# Reading the interface of a minibinder against a DinB superfamily protein

The target is a DinB superfamily protein from Salinimicrobium, or possibly one domain of it: MKEKVLEAQLEEMRGYIQHKAKLNTKVSSAPVGWHLAHNLKVIHSILDGLENSDPDQYRRSFSWKKQLVYLTGKIPRGKARAPKRVIPEDNISEGELREQINSAKTGVNCIVNQSEKSYFEHPFFGHIKRDETAKFLVIHTEHHLKIIRDILK

The starting design is a minibinder of 91 residues: GEDLTEEEEERLVLAAMKIVVRAKKAGRKNISARERRLIARAIRIIRRYLAKERAEEGEEVESDDFTSEDFYDFADEIIDEVLRKYGLPDQ

This is the structural model for those sequences.
Amino acid sequence: MKEKVLEAQLEEMRGYIQHKAKLNTKVSSAPVGWHLAHNLKVIHSILDGLENSDPDQYRRSFSWKKQLVYLTGKIPRGKARAPKRVIPEDNISEGELREQINSAKTGVNCIVNQSEKSYFEHPFFGHIKRDETAKFLVIHTEHHLKIIRDILK
Amino acid sequence: GEDLTEEEEERLVLAAMKIVVRAKKAGRKNISARERRLIARAIRIIRRYLAKERAEEGEEVESDDFTSEDFYDFADEIIDEVLRKYGLPDQ
């Protein structure tokens, strides 16, 4: 199940909190901590989007970008996303990262409680509904975990 | 042949993608001649639609993780991998 995979991914993220200051500019311009915080921000934003959506406003649309991502299970590694001005000393604490991981685990387990046509909006994919959400989160989380693993090699 | 509707092209491309995914999961290196033709046709359709989307966007679109440019590079890499894996002509 995608929820089980995502839970394991979140536990892997928890294990990297101790390495949050680690940086390898050959892999990413952002340290481990940025990738952890960014992924958690995306998770919480998506959970909020599902909760706050109006299911009657859901619109199915076809997106070639969405189909490629969902079938391959991969998204592109963009160029290093943290501009140098955003990579100062760490601006998110270990405690906050742990708290956000705990709340993400709880929120992900509650996705099934939303209406079937609850959705969040993605700039490239359009509306992504409840039952498509866990797979997106798995894909996105794995993307950042791969980057973190490469930083720590 | 006849010009396909957009919906018919979508169905054709999805069918081809399923063949690729299924073959990868089964560990198959070889696919049938029919499957090769379907995949080659699908790649031409995908490239046309992605080129159209790229031309129509006008301004760069971003998500939290990547830009449209990053995505089009990614799509090209996937297509090249499929062409190489199954020995398909480029174009």
């Amino acid at each position: 199940m995608k929820e089980k995979v995502l839970e394991a991914q979140l536990e892997e993220m928890r294990g990297y909190i101790q390495h949050k200051a680690k940086l390898n500019t050959k892999v990413s311009s952002a340290p481990v901590g940025w990738h952890l915080a960014h992924n958690l921000k995306v998770i919480h934003s998506i959970l909020d989007g599902l909760e706050n959506s109006d299911p009657d406003q859901y619109r199915r649309s076809f997106s070639w970008k969405k189909q490629l991502v969902y079938l391959t299970g991969k998204i592109p590694r963009g160029k290093a996303r943290a501009p140098k001005r955003v990579i100062p000393e760490d601006n998110i604490s270990e405690g906050e990262l742990r708290e956000q991981i705990n709340s993400a685990k709880t929120g992900v387990n509650c996705i099934v409680n939303q209406s079937e046509k609850s959705y969040f909006e993605h700039p490239f994919f359009g509306h992504i509904k409840r039952d498509e959400t866990a797979k997106f989160l798995v894909i996105h989380t794995e993307h950042h975990l791969k980057i973190i693993r490469d930083i720590l090699k | 042949g006849e010009d396909l509707t957009e919906e018919e092209e979508e169905r054709l491309v999805l069918a081809a993608m399923k063949i690729v995914v299924r073959a990868k999961k089964a560990g198959r290196k070889n696919i049938s001649a029919r499957e090769r033709r379907l995949i080659a046709r699908a790649i031409r359709i995908i490239r046309r639609y992605l080129a159209k989307e790229r031309a129509e966007e006008g301004e760069e679109v971003e998500s939290d993780d990547f830009t449209s440019e990053d995505f089009y590079d990614f799509a090209d890499e996937i297509i090249d991998e499929v062409l190489r894996k199954y020995g398909l002509p480029d174009q």

The site includes a target helix bearing hydrophobic Trp64, Leu68 and Leu71 alongside positively charged Lys65. Target loops contribute Phe62, Ile75, Pro76 and Phe124, while the target's His38, His140 and His144 offer polar partners.

The binder's three helices meet the target helix, and the loop before its third helix reaches the histidines through Asp65 and the target loops through Phe66. Throughout, residues belong to the binder unless marked as the target's. All structures and effects here are computed, and none rests on a binding measurement.

## Variant 1

Glu10Trp, Leu14Asn and Asp70Tyr, applied to the starting design, are expected to hurt. In the first helix, Trp10 extends its contacts to target Ser63 and Gln67, while Asn14 trades packing against that glutamine for a hydrogen bond. In the third helix, Tyr70 leaves target Pro76 and reaches target Lys79. Met17 also loses target Leu68, so lost hydrophobic packing may outweigh the gains.

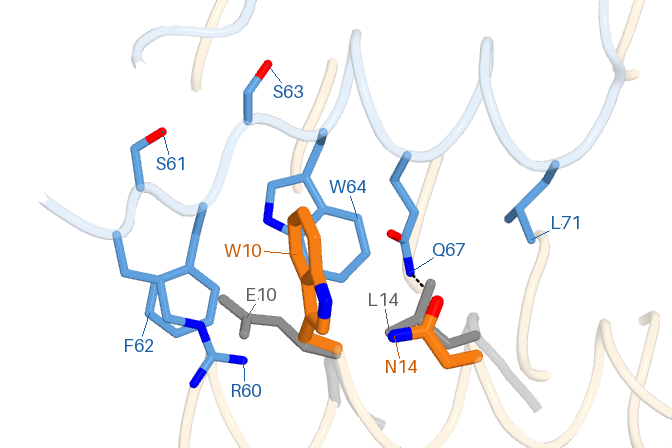
Glu10Trp and Leu14Asn near target Phe62, Trp64 and Gln67, with the old binder laid onto the new pose, old side chains gray, new ones orange and target residues blue. In every panel, a dashed line is a polar contact in that particular model; a bond that most other predictions lack is treated as absent in the text.

## Variant 2

Together, Glu53Pro, Val61Glu and Asp64Glu are expected to make little difference, and the start remains the running best. Pro53, in the second helix, gives up the salt bridge to target Lys65, as does Glu57. In the loop, Glu61 still rests against target Phe124, while Glu64 only grazes target His38. Those salt bridges seem dispensable, although new contacts from Phe71 to target Trp64 and Val69 may compensate.

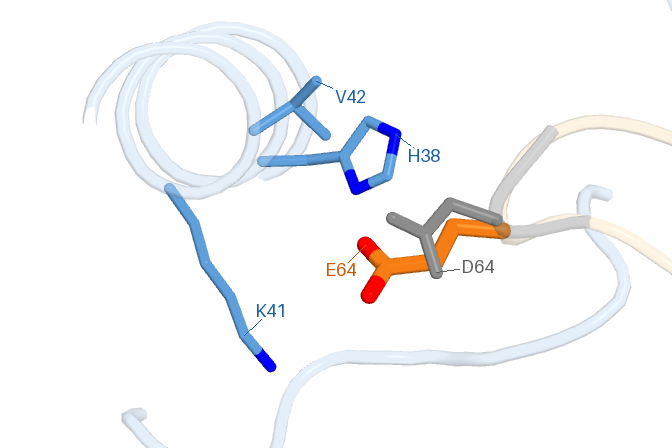
Asp64Glu beside target His38, Lys41 and Val42.

## Variant 3

Glu62Thr, Asp64Ala and Ala75Arg are expected to hurt badly. The binder can no longer be placed reliably, so its new contacts are unknown. Originally, Asp64 lies against target His38, while Glu62 and Ala75 hardly reach the target. A long, charged arginine near target Leu68 could be a poor fit, but the loop substitutions may matter too.

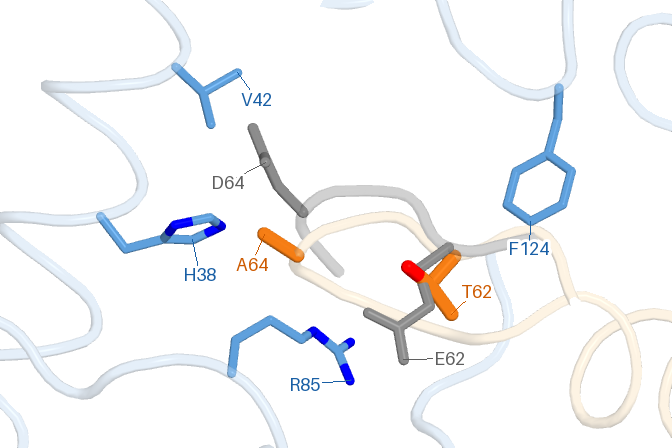
Glu62Thr and Asp64Ala with target His38, Val42 and Phe124.

## Variant 4

Combining Glu53Leu, Ser63Ala and Asp70Gly is expected to hurt greatly, leaving no trustworthy model of the complex. The original residues meet target Lys65, Phe124 and Pro76, respectively. Since variant 2 tolerates losing the Glu53 salt bridge, that loss alone is an unlikely cause. Glycine might loosen the third helix, though its effect is not isolated.

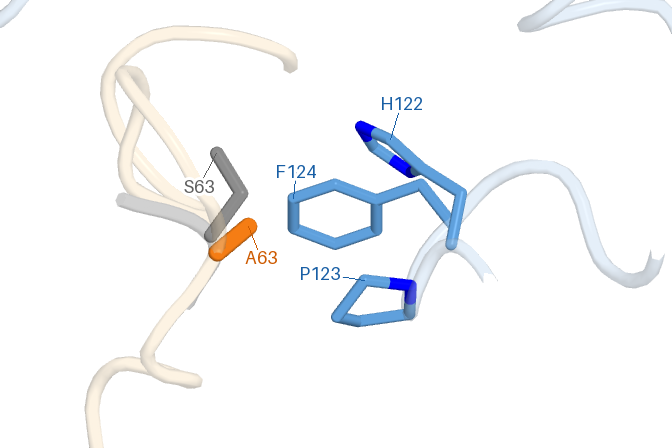
Ser63Ala next to target His122, Pro123 and Phe124.

## Variant 5

This variant carries Tyr49Ile, Asp64Asn and Ser68Trp, a set expected to hurt. Ile49 keeps contact with target Trp64, and Asn64 with target His38. Where the small serine only brushes target Phe124, Trp68 presses against it and target Lys65. Glu57 and Tyr72 both lose that lysine, suggesting that the bulky ring displaces its polar partners.

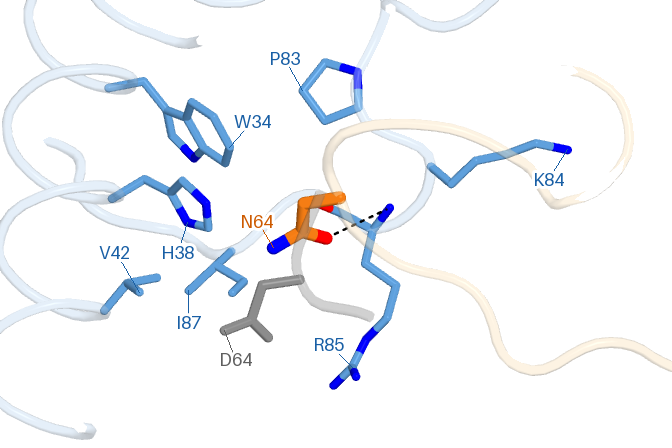
Asp64Asn among target Trp34, His38 and Val42.

## Variant 6

Introducing Asp65Tyr, Thr67Trp and Asp70Trp is expected to hurt. The binder shifts, and Tyr65 lies against target Pro83 and Pro123 in place of hydrogen bonding to the histidines. Trp67 turns a marginal contact into packing around target Phe124, while Trp70 exchanges target Pro76 and Gly78 for target Lys79. Added aromatic surface apparently cannot replace the original arrangement.

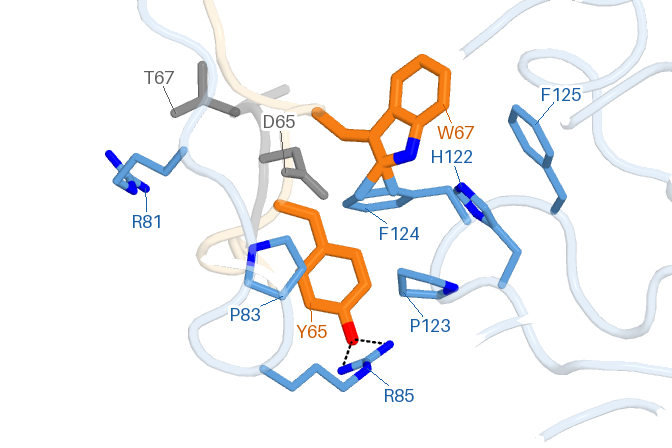
Asp65Tyr and Thr67Trp near target Pro83, Pro123 and Phe124, with the old binder laid onto the new pose.

## Variant 7

Glu57Met, Asp70Tyr and Phe71Ala are expected to hurt severely, and no dependable placement emerges. Methionine cannot form Glu57's salt bridge to target Lys65, and tyrosine adds bulk beside target Pro76. Alanine removes the third-helix ring that lies against target Lys65 and Leu68, possibly leaving a cavity, but any of these substitutions could contribute.

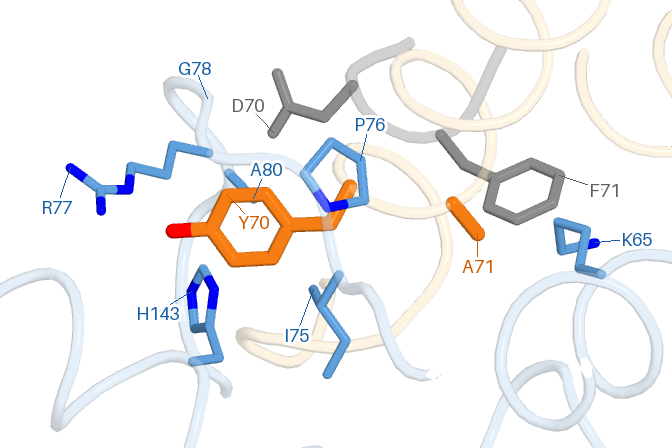
Asp70Tyr and Phe71Ala with target Lys65, Pro76 and Gly78.

## Variant 8

Glu9Phe comes with Phe66Val and Phe71Gln, and the combination is expected to hurt a great deal. The binder's position becomes uncertain. Glu9 is peripheral, but Phe66 normally nestles against target Ile75, Pro76 and Phe124. Shortening it while making position 71 polar plausibly strips away central hydrophobic packing.

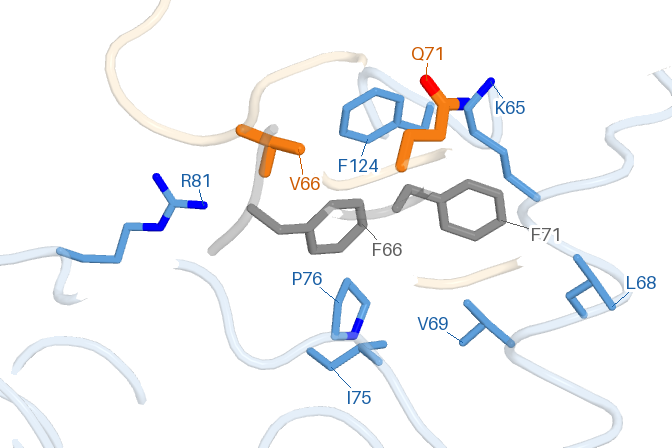
Phe66Val and Phe71Gln near target Leu68, Ile75 and Phe124, with the variant laid onto the earlier design's pose.

## Variant 9

As a group, Glu57Tyr, Ser68Leu and Phe71Glu are expected to hurt sharply, with no credible arrangement to inspect. They remove a charged partner of target Lys65, add bulk near target Phe124 and put a carboxylate where a ring meets target Leu68. Burying that charge is a plausible cost, because it must shed its surrounding water.

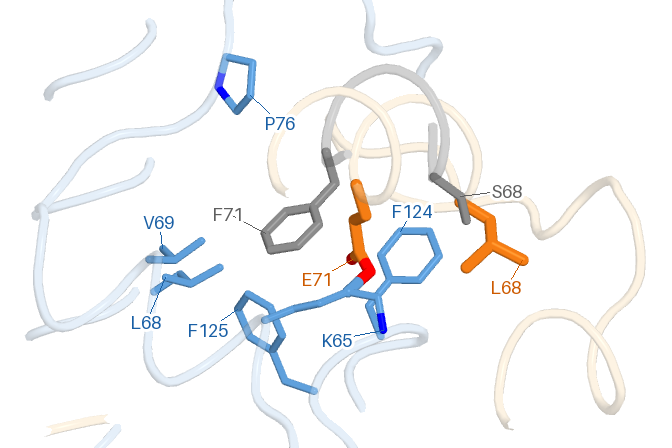
Phe71Glu and Ser68Leu beside target Lys65, Leu68 and Phe124.

## Variant 10

Val21Glu, Glu53Val and Val61Tyr are expected to hurt badly, and the complex cannot be modelled with confidence. In the running best, Val21 just reaches target Leu71, Glu53 pairs with target Lys65 and Val61 touches target Phe124. Positions 53 and 61 accept other substitutions in variant 2, so these contacts do not settle the cause.

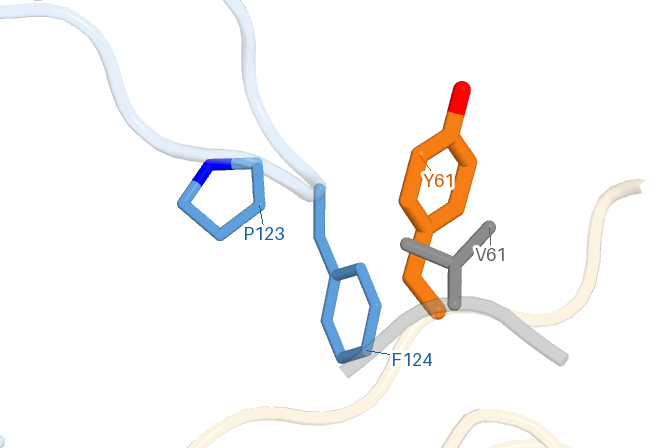
Val61Tyr alongside target Pro123 and Phe124.

## Variant 11

On its own, Phe66Arg is expected to hurt. The ring's packing against target Ile75, Pro76 and Phe124 disappears, and arginine finds no lasting partner. The binder shifts, and neighbouring Asp65 loses its hydrogen bonds to the target histidines. Phe66 therefore seems both to cover a hydrophobic patch and to position the loop for polar contacts.

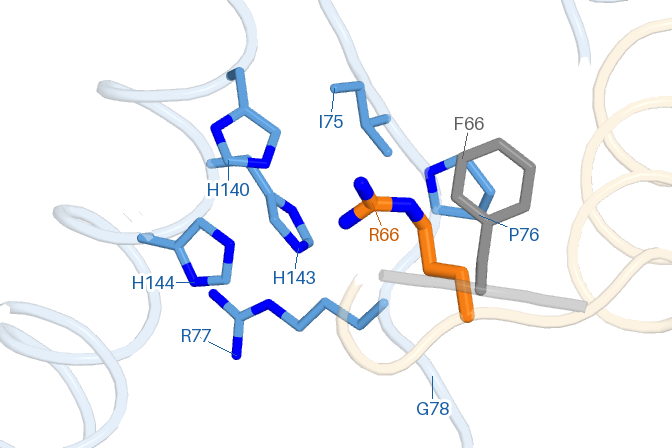
Phe66Arg with target Ile75, Pro76, His140 and His144.

## Variant 12

Phe71Tyr is expected to hurt. The ring stays against target Lys65 but exchanges target Leu68 for target Val69, and Asp73 gains a salt bridge to target Lys79. Tyrosine differs only by a hydroxyl, which suggests that this largely nonpolar spot lacks either room or a hydrogen-bond partner for it.

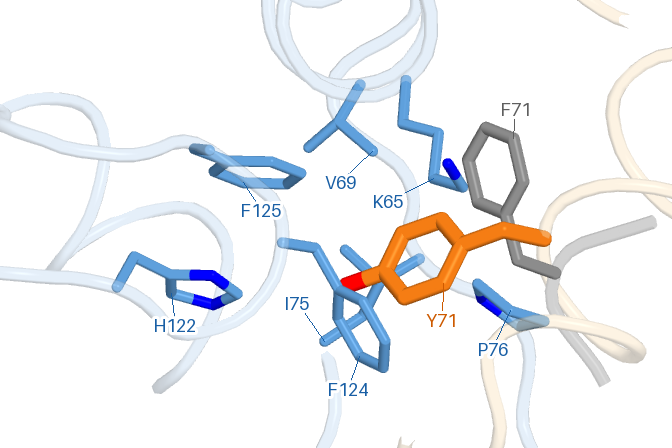
Phe71Tyr among target Lys65, Val69 and Pro76.

## Variant 13

The single substitution Asp65Trp is expected to hurt greatly. Tryptophan touches target Val42, His122, Pro123, Phe136 and His140, but the hydrogen bonds to target His38, His140 and His144 are gone. A compact carboxylate can accept hydrogen bonds from several directions, which an indole cannot. As in variant 6, polar complementarity appears to matter more here than bulk.

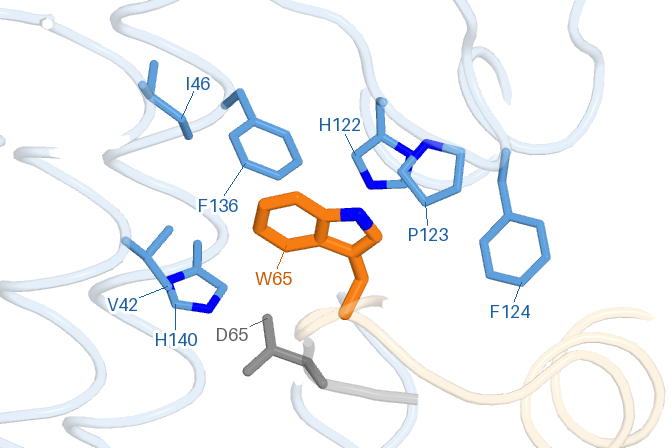
Asp65Trp near target Val42, Phe136 and His140.

## Variant 14

Phe71Asp is expected to hurt severely, leaving the binder without a reliable placement. A short, charged side chain replaces the ring against target Lys65 and Leu68. Although a nearby lysine might seem to invite an acid, its long hydrocarbon stem is also a packing surface. Every substitution tried at position 71 fits a preference for a large, nonpolar ring.

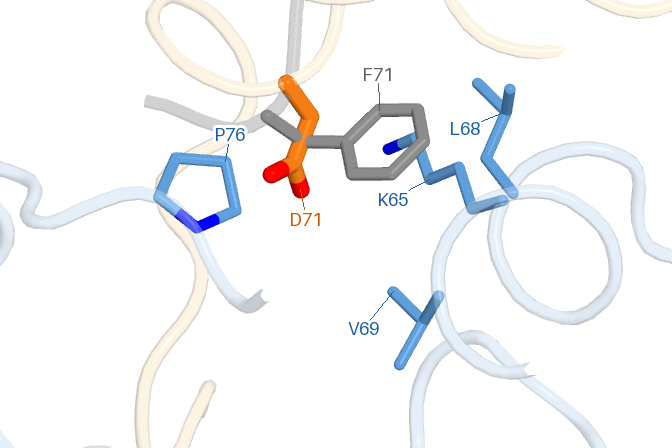
Phe71Asp beside target Lys65, Leu68 and Val69.

## Variant 15

With Glu9Met, essentially no change is expected, and the start stays the running best. Glutamate only skims target Trp64, and methionine makes no persistent contact. Other contacts rearrange, with Glu6 gaining target Phe62 and Glu10 losing target Trp64, but this first-helix position seems to contribute little.

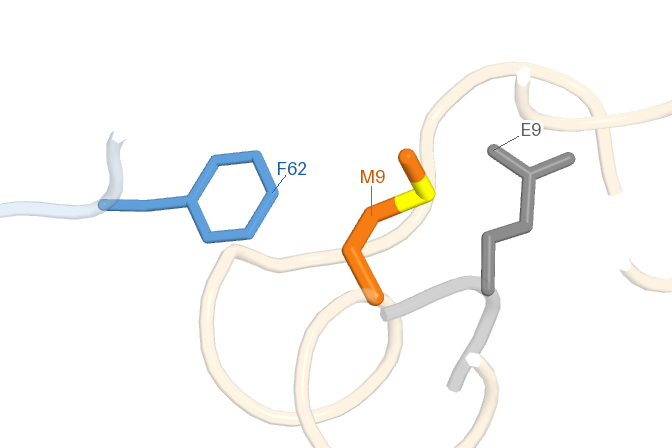
Glu9Met shown with target Phe62.

## Variant 16

Met17Leu is expected to help, and this variant becomes the running best. In the first helix, leucine keeps methionine's contacts with target Leu68 and Leu71 and adds target Gln67. Lys18 now reaches target Leu71, and Phe71 gains target Trp64 and Val69. Meanwhile, Glu10 and Val13 leave target Trp64, and Glu57 loses its salt bridge. The benefit may come from this overall reseating more than from leucine's own contacts.

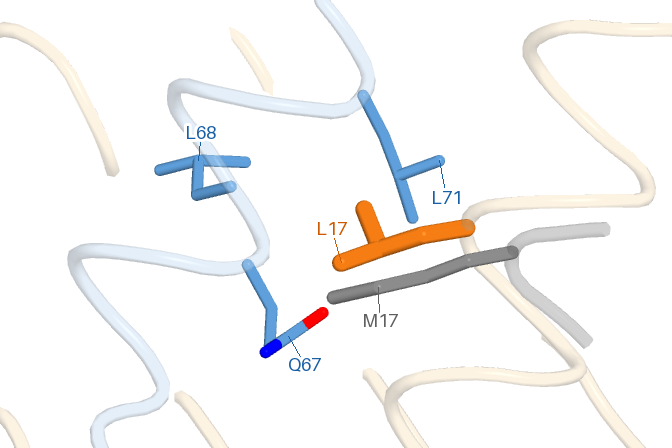
Met17Leu against target Gln67, Leu68 and Leu71.

## Variant 17

Applied to variant 16, Leu17Met, Lys25Arg and Tyr49Trp are expected to help, and all are carried forward. The restored methionine touches the same target residues as leucine, so the contact with target Gln67 does not require leucine. Arg25 grazes target Leu71, where lysine has no steady contact. In the second helix, Trp49 keeps tyrosine's contact with target Trp64 and adds target Phe62. A broader ring spanning these aromatics is a plausible explanation, but no variant isolates it.

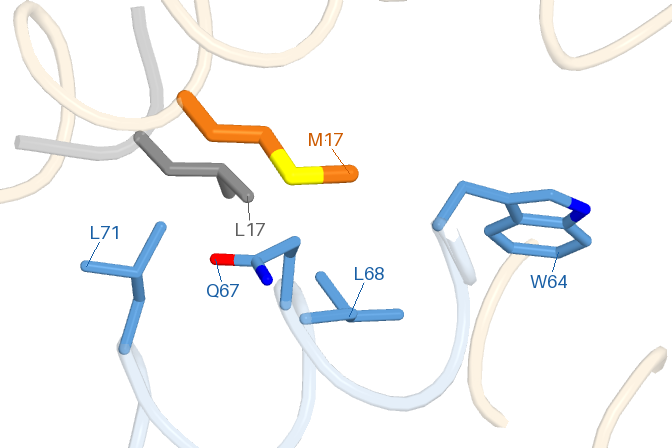
Leu17Met with target Trp64, Gln67, Leu68 and Leu71.

## Variant 18

Adding Ala75Leu to variant 17 is expected to hurt badly, so alanine stays. Both side chains contact target Trp64 from the third helix, but with leucine, Asp65 stops packing against target His140 and Phe74 loses target Ile75. The extra bulk may wedge the surfaces apart, although these modest contact changes do not fully explain so large an effect.

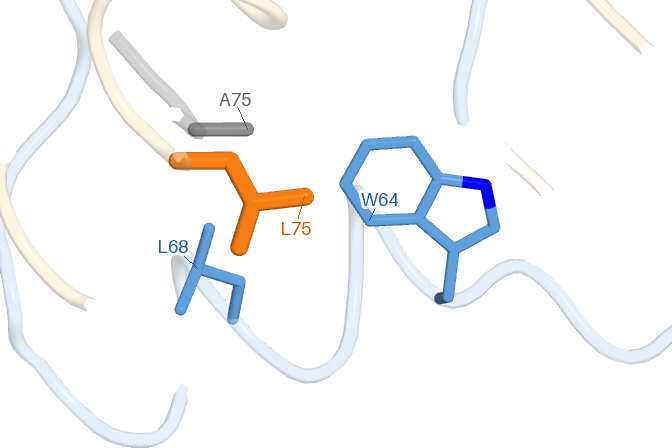
Ala75Leu next to target Trp64 and Leu68.

## The resulting design

Variant 17 is the overall best, with a confidently modelled interface and a large predicted advantage over the start. Because position 17 returns to methionine, its only net substitutions are Lys25Arg and Tyr49Trp.

Its sequence is: GEDLTEEEEERLVLAAMKIVVRAKRAGRKNISARERRLIARAIRIIRRWLAKERAEEGEEVESDDFTSEDFYDFADEIIDEVLRKYGLPDQ

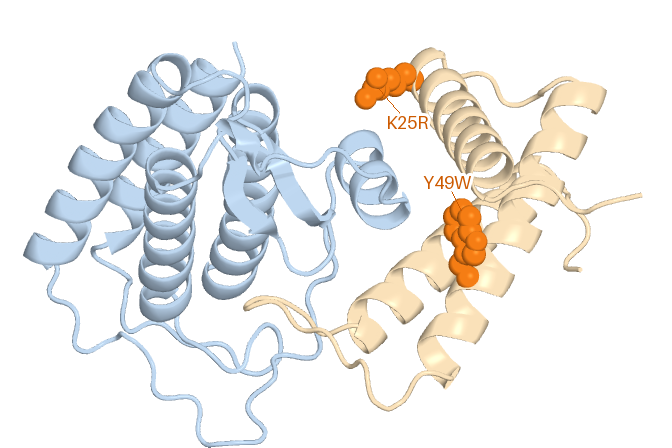
The whole final complex, with the target pale blue, the binder pale orange and the side chains from Lys25Arg and Tyr49Trp as orange spheres.

## What this target wants from a binder

The predictions favor a small polar anchor beside aromatic packing. Asp65 supplies a carboxylate for target His38, His140 and His144, while Phe66 covers target Ile75, Pro76 and Phe124. Position 71 favors phenylalanine, even over tyrosine, against target Trp64, Lys65, Leu68, Val69 and Pro76. Phe74 and Ile78 extend this hydrophobic face, though neither is varied, and position 75 favors alanine over the larger leucine.

Along the target helix, the predictions accommodate methionine or leucine at position 17. They favor tryptophan at 49, against target Phe62 and Trp64, in combination with arginine at 25. Position 9 and the salt bridges to target Lys65 look less important.

The predictions argue against charge at positions 66 and 71, large aromatics at 65 and extra bulk at 75. Every variant replacing Asp70 also fares worse, always alongside other substitutions, so keeping it is the cautious choice. A larger side chain that touches more of this target is not expected to help if it costs the histidine hydrogen bonds or the packing around them.